Scientist: The target is a PUA domain-containing protein from Nanoarchaeota: MKSLDKKSRKNLIEILKNNYKIECEKLKNENIFLDEENNIYIYNNIPIAFIKDNKIYPTIFLINECETNMNYIKVNIGAKEKILNGADVFRPGIIEFSDFKKDEIILIISEDDKLLAIGRALYDSNDAIKMEKGKIIENIHYYGDKITKYYLNKIKN

The starting minibinder is: DEELKEAIKAFLADLKEKKKKGEEEEKKSGKVRFSVGESLYEYMVAPLKDFLKENGIDIDIDELIQ

This is the structural model for those sequences.
């Protein structure tokens, strides 16, 4: 695990802001580590971002630490348990769309206004809203997943 | 292991603080789209219980989060 230099920290912060609309002032003067074996960025023992397919993604734990203006969907209560087990989101489960584009990373929010996961939009929101069935959002990171387990294992260390 | 138990108690205290901060921000703002701190507090409990069980740690999470 390797501490980021100032340039690398600045670059990460800019990616979070520009690509994901996440404002993280608290990260500017703090040590951030990269676990190169697991491709996870760590701040105060919290996984804040991860690398998948040569792209940097925020974690749901980062969203708790920083302000965000990410786009989202809301899902009905019946979809909650499936999403918390890694299921993708299908059109019938979606009760609300914000305005997003295909391939955008968005928040998956329950009807009772709880953050469940983040996912990749498979369609523009304007197209998805017209659909009656089919997969709309690919679930990429959720509470209880491998990144969650990584976080909990850091308690041991 | 006493060191691990103390670390878990510190982790739970942090989750409670994040929940409290989220509630305070909702009271002040009135414009919060969703409850980030409450989500963290609520949805980390089940994975934490599994983690404790796998490691043989006898801590009653439900009593600590009341």
């Amino acid at each position: 695990m390797k501490s980021l230099d100032k340039k690398s920290r600045k670059n990460l912060i800019e990616i979070l802001k520009n690509n994901y609309k996440i404002e993280c002032e608290k990260l500017k003067n703090e040590n951030i580590f990269l676990d190169e074996e697991n491709n996870i960025y760590i701040y105060n023992n919290i996984p804040i971002a991860f690398i998948k397919d040569n792209k940097i993604y925020p974690t749901i734990f980062l969203i708790n630490e920083c302000e965000t203006n990410m786009n989202y969907i809301k899902v009905n209560i019946g979809a909650k348990e499936k999403i918390l087990n890694g299921a993708d989101v299908f059109r019938p489960g979606i009760i609300e769309f914000s305005d997003f584009k295909k391939d955008e990373i968005i928040l998956i929010i329950s009807e009772d206004d709880k953050l469940l996961a983040i996912g990749r939009a498979l369609y523009d929101s304007n197209d998805a809203i017209k659909m009656e069935k089919g997969k709309i959002i690919e679930n990429i990171h959720y509470y209880g997943d491998k990144i969650t387990k990584y976080y909990l294992n850091k308690i041991k260390n | 292991d006493e060191e691990l138990k103390e670390a878990i108690k510190a982790f739970l205290a942090d989750l409670k603080e994040k929940k409290k901060k989220g509630e305070e921000e909702e009271k002040k703002s009135g414009k919060v789209r969703f409850s980030v701190g409450e989500s963290l507090y609520e949805y980390m409990v089940a994975p934490l219980k599994d983690f404790l069980k796998e490691n043989g740690i006898d801590i009653d999470i439900d009593e600590l989060i009341q």

All structures and binding effects here are computed, not measured.

With the starting binder as our template, is Leu4His with Glu42Asp and Leu48Arg a gain-of-affinity combination?

Colleague: No, predicted affinity falls sharply, and no reliable complex emerges. In the template, Leu4 on the first helix packs against target Lys156. On the second helix, Glu42 forms a salt bridge with target Lys114, and Leu48 meets target Leu152. Shortening the acid or putting a charge beside that leucine could each hurt.

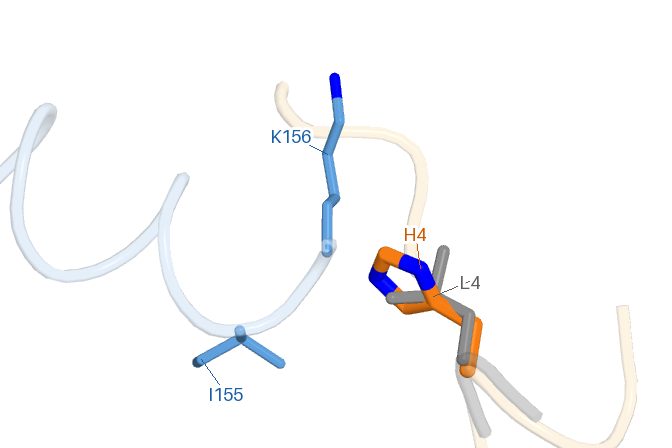
Leu4His laid onto the template's pose near target Ile155 and Lys156, with the old side chain gray, the new one orange and target residues blue. Each close-up shows one of several predicted models, with close polar atoms joined by dashes; the text follows the consensus of the predictions, so the two can differ.

Scientist: So if I introduce Phe11Glu, Arg33Glu and Phe51Leu, does binding go down?

Colleague: Yes, it is predicted to drop steeply, leaving the binder's position uncertain. Phe11 lies against target Tyr151, Leu152 and Ile155, a greasy patch where glutamate would probably be costly to bury. The other changes reverse the charge of loop residue Arg33, beside target Tyr72, and shrink Phe51, which covers target Leu152 and Asn153.

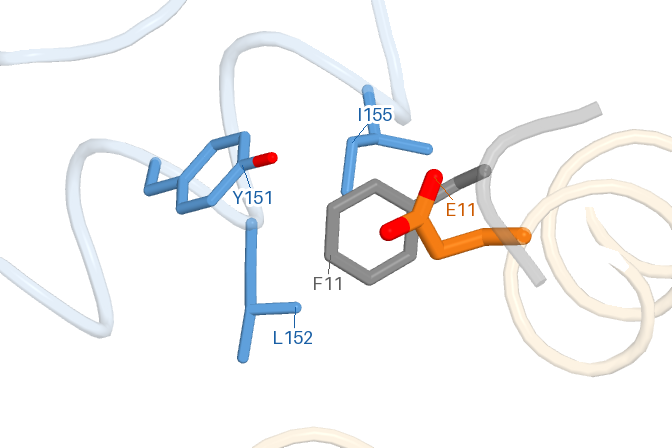
Phe11Glu with target Tyr151, Leu152 and Ile155.

Scientist: Claim: the Gly37Gln, Glu38Asn, Phe51Gln design and the template bind about equally. True or false?

Colleague: False; it is predicted to bind worse, without a dependable pose. Gly37's backbone hydrogen-bonds to target Asn64, so a side chain might crowd that approach. Asn38 removes a negative charge beside target Lys114, and Gln51 offers less nonpolar cover for target Leu152.

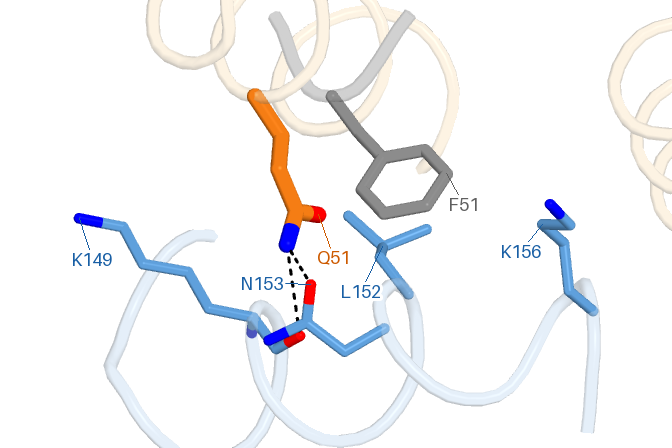
Phe51Gln with target Lys149, Leu152, Asn153 and Lys156.

Scientist: Is Arg33Gln with Glu42Trp and Tyr43Ile an upgrade?

Colleague: No, it's a large predicted downgrade. The template's Tyr43 hydrogen-bonds to target Lys80 and packs against target Leu84, Lys114, Leu116 and Tyr143. Isoleucine lacks its reach and hydroxyl, Trp42 cannot form a salt bridge, and Gln33 drops the loop arginine's charge. With no trustworthy complex, I can't say which matters most.

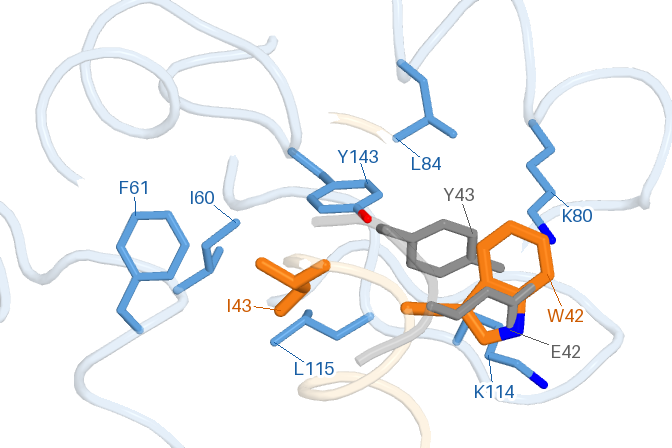
Tyr43Ile and Glu42Trp, with target residues including Lys80, Leu84, Lys114 and Tyr143.

Scientist: Would a design with Arg33Ser, Leu40Gly and Met44Ile bind more weakly or more strongly?

Colleague: Much more weakly, the predictions say, and its placement is unresolved. Flexible Met44 fits among target Phe61, Tyr143, Thr148, Tyr151 and Leu152, where branched isoleucine may sit poorly. Gly40 removes the side chain touching target Phe61 and Asn64 and could loosen the second helix, while Ser33 offers little to target Tyr72.

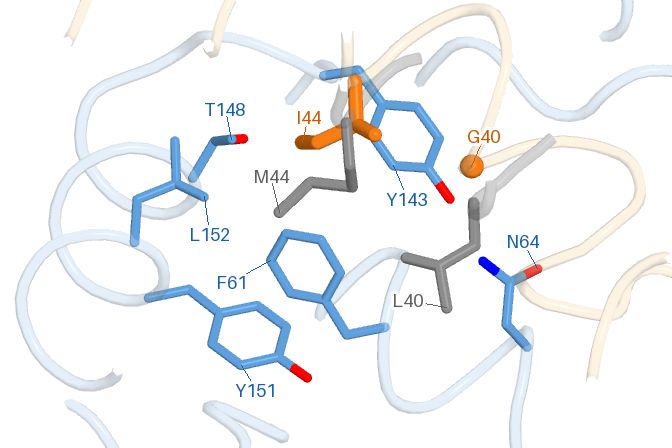
Met44Ile and Leu40Gly, with target residues including Phe61, Asn64, Tyr143 and Leu152.

Scientist: What happens when the binder carries Ile8Leu, Phe11Tyr and Leu40Ile?

Colleague: Predicted binding deteriorates badly, and no convincing arrangement appears. Ile8 only grazes target Ile155, but Tyr11 would bring a hydroxyl to the nonpolar patch, and Ile40 moves a branch closer to the backbone near target Phe61. Even conservative changes may upset a close fit.

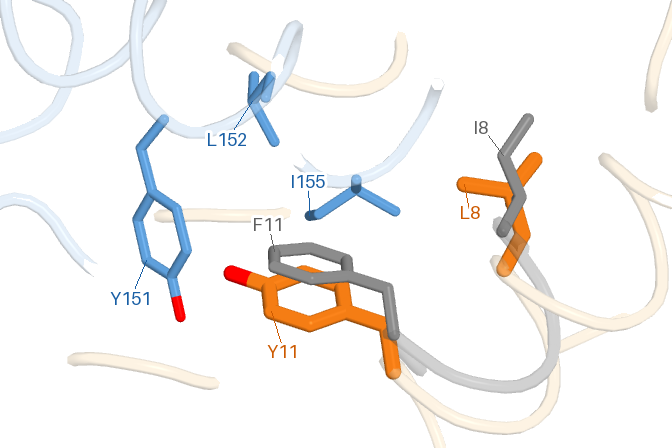
Phe11Tyr and Ile8Leu with target Tyr151, Leu152 and Ile155.

Scientist: Do Ser39Ala, Tyr43Asn and Phe51Trp together gain affinity?

Colleague: No, predicted affinity is about unchanged, so we keep the template. Ala39 loses serine's hydrogen bond to the backbone of target Leu115 but packs against that residue and target Lys114. Asn43 now bonds to that backbone, while giving up tyrosine's contacts except with target Tyr143. Trp51 hydrogen-bonds to target Asn153 and extends to target Ile155 and Lys156. The gains may offset the losses.

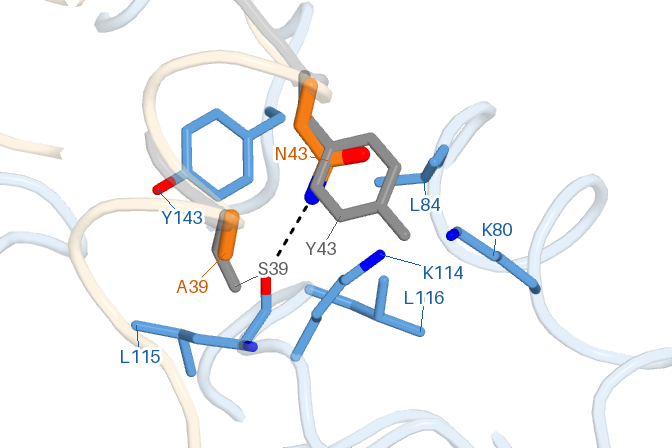
Tyr43Asn and Ser39Ala, with target residues including Lys80, Lys114, Leu115 and Tyr143.

Scientist: If I introduce Lys18Arg, Glu42Tyr and Phe51Ser, does binding go down?

Colleague: Yes, it drops in the prediction, and the pose becomes doubtful. Lys18, on the first helix, pairs with target Glu65, and arginine could in principle do likewise. Losing Glu42's charge beside target Lys114, or Phe51's ring over target Leu152, seems a likelier cause.

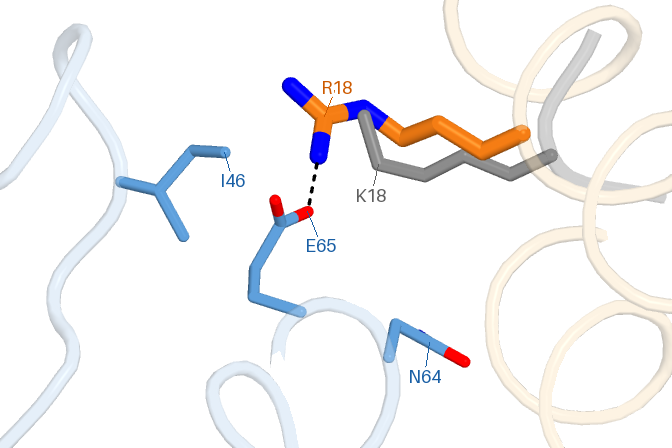
Lys18Arg with target Ile46, Asn64 and Glu65.

Scientist: Claim: Phe34Leu, Leu40Phe and Glu42Leu leave binding about the same. True or false?

Colleague: False; modelled binding is worse. In the loop, Phe34 touches target Leu107, Ile109 and Asp113, whereas leucine retains only Ile109, and neighboring Arg33 loses target Tyr72. Phe40 keeps target Phe61 but trades Asn64 for Tyr151. Leu42 still touches target Lys114, without the salt bridge. The extra ring apparently doesn't compensate for these losses.

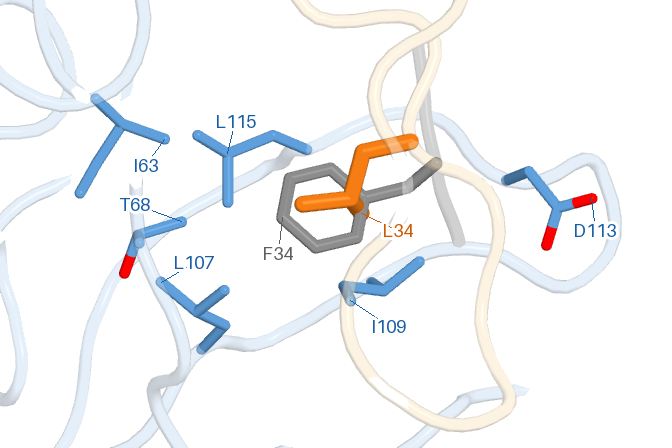
Phe34Leu, with target residues including Leu107, Ile109 and Asp113.

Scientist: Is Phe34Leu an upgrade when combined with Ser39Asp and Leu48Asp?

Colleague: No, that's a severe predicted downgrade, with no credible docking. Besides shrinking the loop's ring, it puts one carboxylate against the backbone of target Leu115 and another beside target Leu152. Both would probably shed water without adequate compensation.

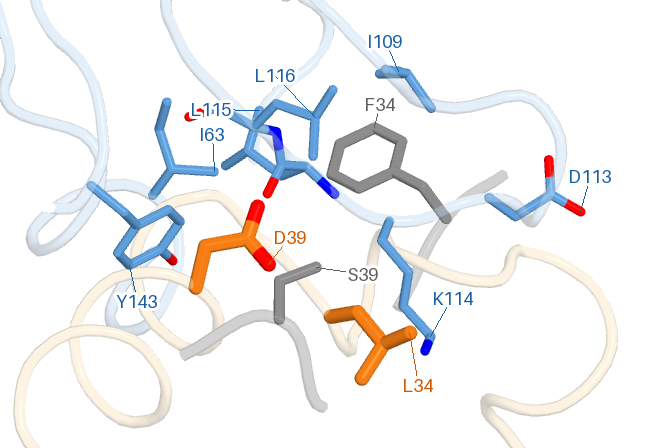
Phe34Leu and Ser39Asp laid onto the template's pose, with target residues including Ile109, Asp113 and Leu115.

Scientist: Would Ile8Leu, Phe11Leu and Glu38Asp make binding weaker or stronger?

Colleague: Far weaker, by prediction, with no settled pose. Leu8 reshapes a marginal contact, and Asp38 shortens the reach toward target Lys114. Leu11 stays hydrophobic but may cover target Tyr151, Leu152 and Ile155 less fully. Every replacement for Phe11 so far accompanies a large loss, though always alongside other changes.

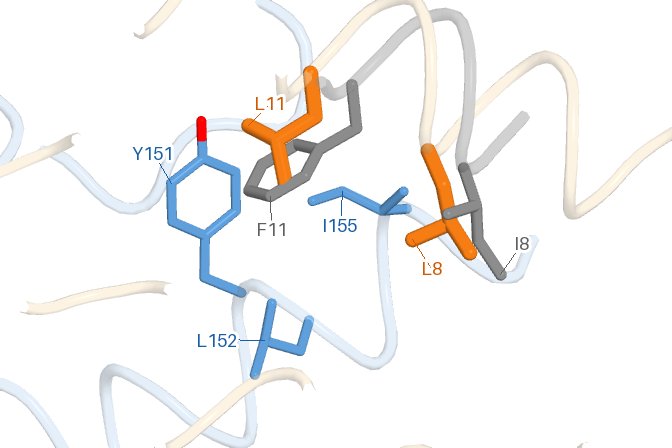
Phe11Leu and Ile8Leu with target Tyr151, Leu152 and Ile155.

Scientist: What happens with Lys18Thr, Ser39Asp and Asn55Ser?

Colleague: Binding is expected to deteriorate greatly, and the binder has no clear placement. Asn55, on the second helix, makes no consistent target contact. Suspicion therefore falls on Thr18, which cannot form the salt bridge to target Glu65, and Asp39, again charged and close to the target's backbone.

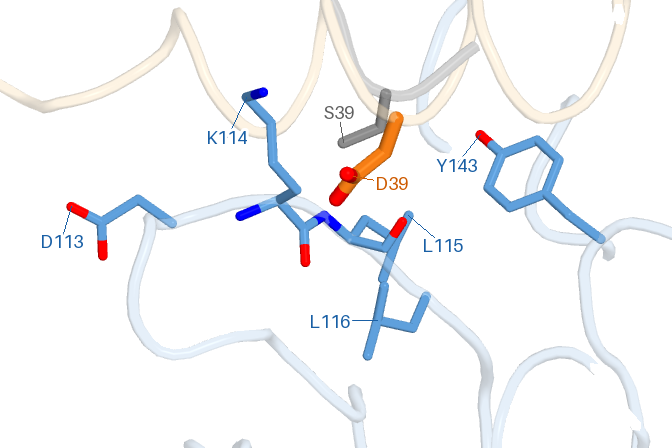
Ser39Asp laid onto the template's pose, with target residues including Lys114, Leu115 and Tyr143.

Scientist: Is Asp14Ala with Lys18Asn and Asn55Trp a gain-of-affinity combination?

Colleague: No, it greatly reduces computed affinity and leaves the complex uncertain. Of the three original residues, only Lys18 engages the target steadily, which suggests its pairing with target Glu65 matters. Ala14 or bulky Trp55 could also do harm that the contacts don't reveal.

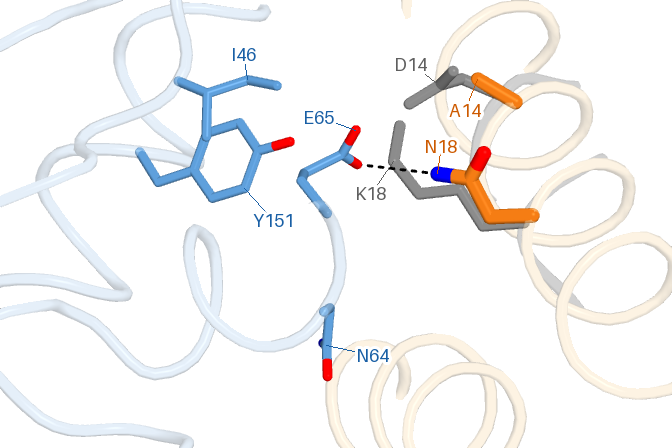
Lys18Asn and Asp14Ala with target Ile46, Asn64, Glu65 and Tyr151.

Scientist: So if I introduce Asp14Thr, Phe34Ile and Ser39Arg, does binding go down?

Colleague: Yes, predicted binding plunges, with no reliable pose. Thr14 replaces a residue without steady target contacts, while Ile34 removes the ring against target Leu107 and Ile109. Arg39 puts a long, positive side chain near target Lys114 and Leu115, at a site that probably prefers something small and neutral.

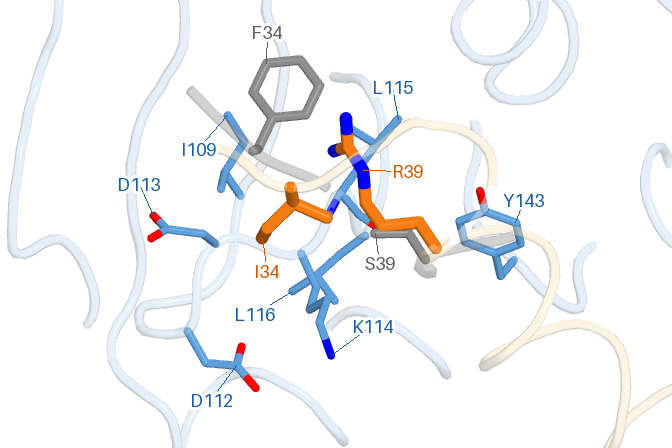
Phe34Ile and Ser39Arg laid onto the template's pose, with target residues including Ile109, Lys114 and Leu115.

Scientist: Claim: the Phe34Val, Tyr43Pro, Phe51Val design matches the template. True or false?

Colleague: False; it is predicted to bind far worse and cannot be placed with confidence. Three aromatic contacts go at once, in the loop and along the second helix. Proline also lacks the backbone hydrogen a helix needs, so it may distort the stretch facing target Lys114 and Tyr143.

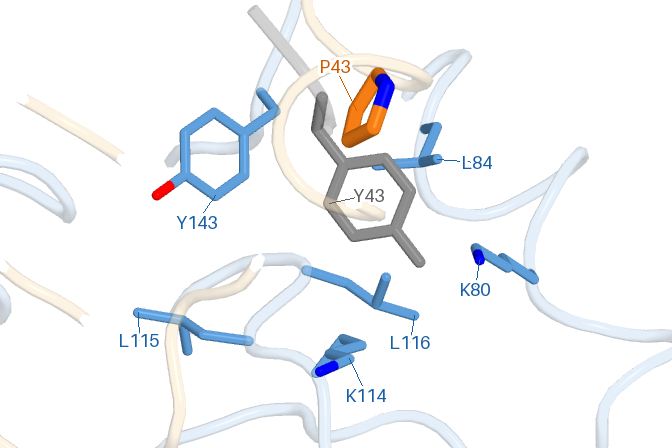
Tyr43Pro, with target residues including Lys80, Leu84, Lys114 and Tyr143.

Scientist: Is Leu4Gln with Val36Pro and Asn55Ser an upgrade?

Colleague: No, it's a predicted downgrade. Val36, at the start of the second helix, packs against target Ile63 and Asn64, and proline keeps only Ile63. Gln4 merely brushes target Lys156, while Ser55, like asparagine, has no steady partner. Thinner packing at two sites plausibly explains it.

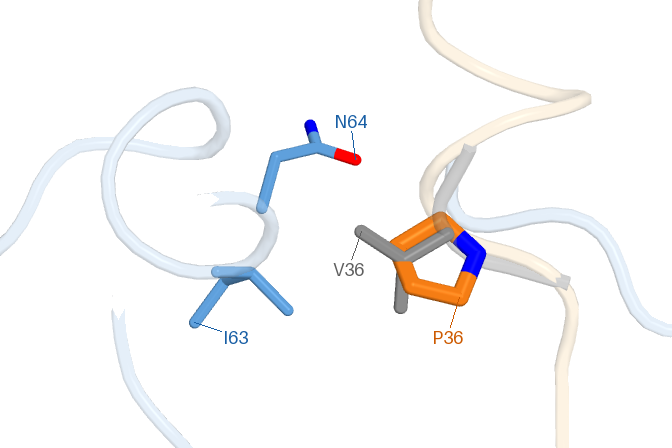
Val36Pro with target Ile63 and Asn64.

Scientist: Would Leu4Gln, Ile8Trp and Met44His bind more weakly or more strongly?

Colleague: Much more weakly, according to the prediction, which yields no firm pose. His44 brings a rigid, polar ring into methionine's largely nonpolar niche by target Phe61 and Leu152. Trp8 may crowd target Ile155, and Gln4 again removes the leucine beside target Lys156.

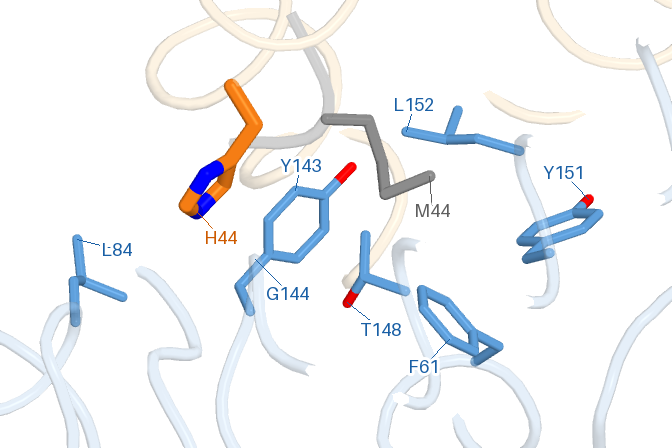
Met44His, with target residues including Phe61, Tyr143, Thr148 and Leu152.

Scientist: What happens when the binder carries Val36Ala, Ser39Ala and Leu40Gln?

Colleague: Predicted binding improves, and this design becomes the template. Ala36 retains target Ile63 and Asn64. Ala39 gives up serine's hydrogen bond but packs against target Lys114 and Leu115, and the binder's Ser35 gains a backbone-to-backbone bond with that leucine. Gln40 leaves target Phe61, hydrogen-bonds to target Asn64 and touches target Tyr143. Smaller side chains may let the loop settle closer while glutamine satisfies a polar neighbor, but no change can be credited alone.

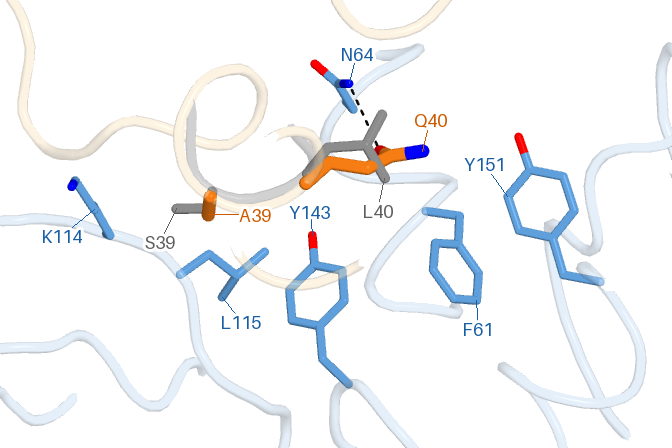
Leu40Gln and Ser39Ala, with target residues including Asn64, Lys114, Leu115 and Tyr143.

Scientist: On that template, do Ala36Tyr, Leu48Ala and Asn55Thr gain affinity?

Colleague: Yes, predicted affinity improves, so these carry forward too. Tyr36 keeps target Ile63 and trades Asn64 for Leu115, perhaps covering more nonpolar surface. Ala48 hardly reaches target Leu152, and Thr55 loses a faint contact with target Lys156. Elsewhere, Ile8 gains packing with target Ile155, Arg33 with target Asn69, and Phe34 with target Tyr72. Meanwhile Phe34 leaves target Ile63, Met44 leaves target Phe61, and Gln40 loses its bond to target Asn64. The benefit may come from this broader resettling.

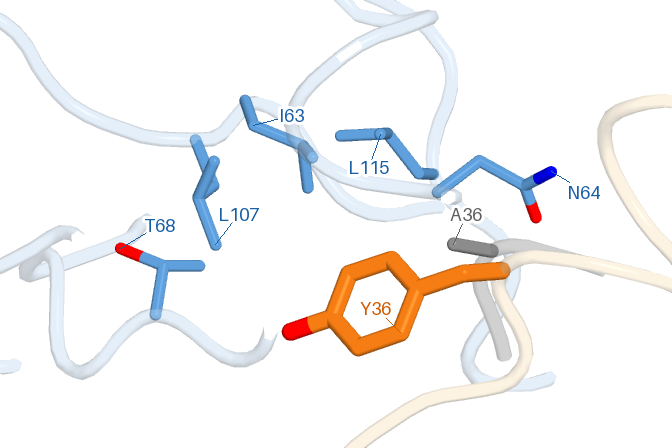
Ala36Tyr, with target residues including Ile63, Asn64 and Leu115.

Scientist: Which design is best overall?

Colleague: That one, with a confidently modelled interface and far better predicted binding than the start. It carries Val36Tyr, Ser39Ala, Leu40Gln, Leu48Ala and Asn55Thr: DEELKEAIKAFLADLKEKKKKGEEEEKKSGKVRFSYGEAQYEYMVAPAKDFLKETGIDIDIDELIQ

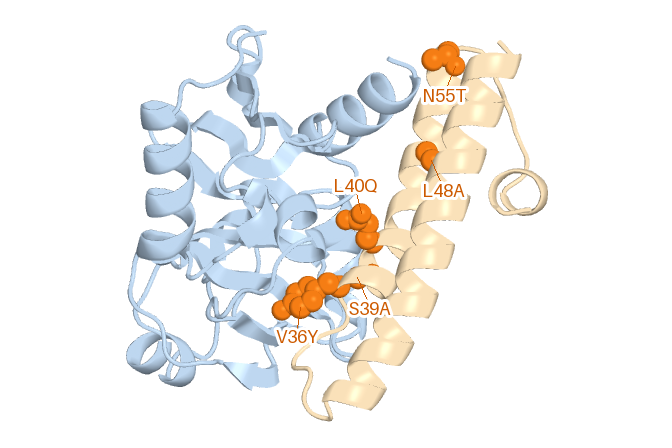
The final complex, with the target pale blue, the binder pale orange and side chains that differ from the start as orange spheres.

Scientist: What does this target want from a binder?

Colleague: The predictions favor nonpolar cover for the target helix bearing Tyr151, Leu152 and Ile155, supplied by Ile8, Phe11, flexible Met44 and an aromatic at 51, with Leu4 against target Lys156. In the loop, they favor Phe34 against target Leu107 and Ile109, Arg33 bonding to the backbone of target Thr68 and Met70, and Ser35 pairing with the backbone of target Asp113 and Leu115.

Along the second helix, the best design has tyrosine at 36, glycine at 37, small neutral alanine at 39, and glutamine at 40, now hydrogen-bonded to target Tyr143. Tyr43 packs broadly, though asparagine is tolerated there in one combination. Complementary charges complete the interface: Lys18 with target Glu65, Glu38 and Glu42 with target Lys114, and Glu54 with target Lys149.

The predictions disfavor charges at 11, 39 or 48, aliphatic replacements for Phe11 or Phe34, proline in the second helix, and losing the salt bridges at 18 and 42. Since every design combines changes, each single-position preference remains an inference.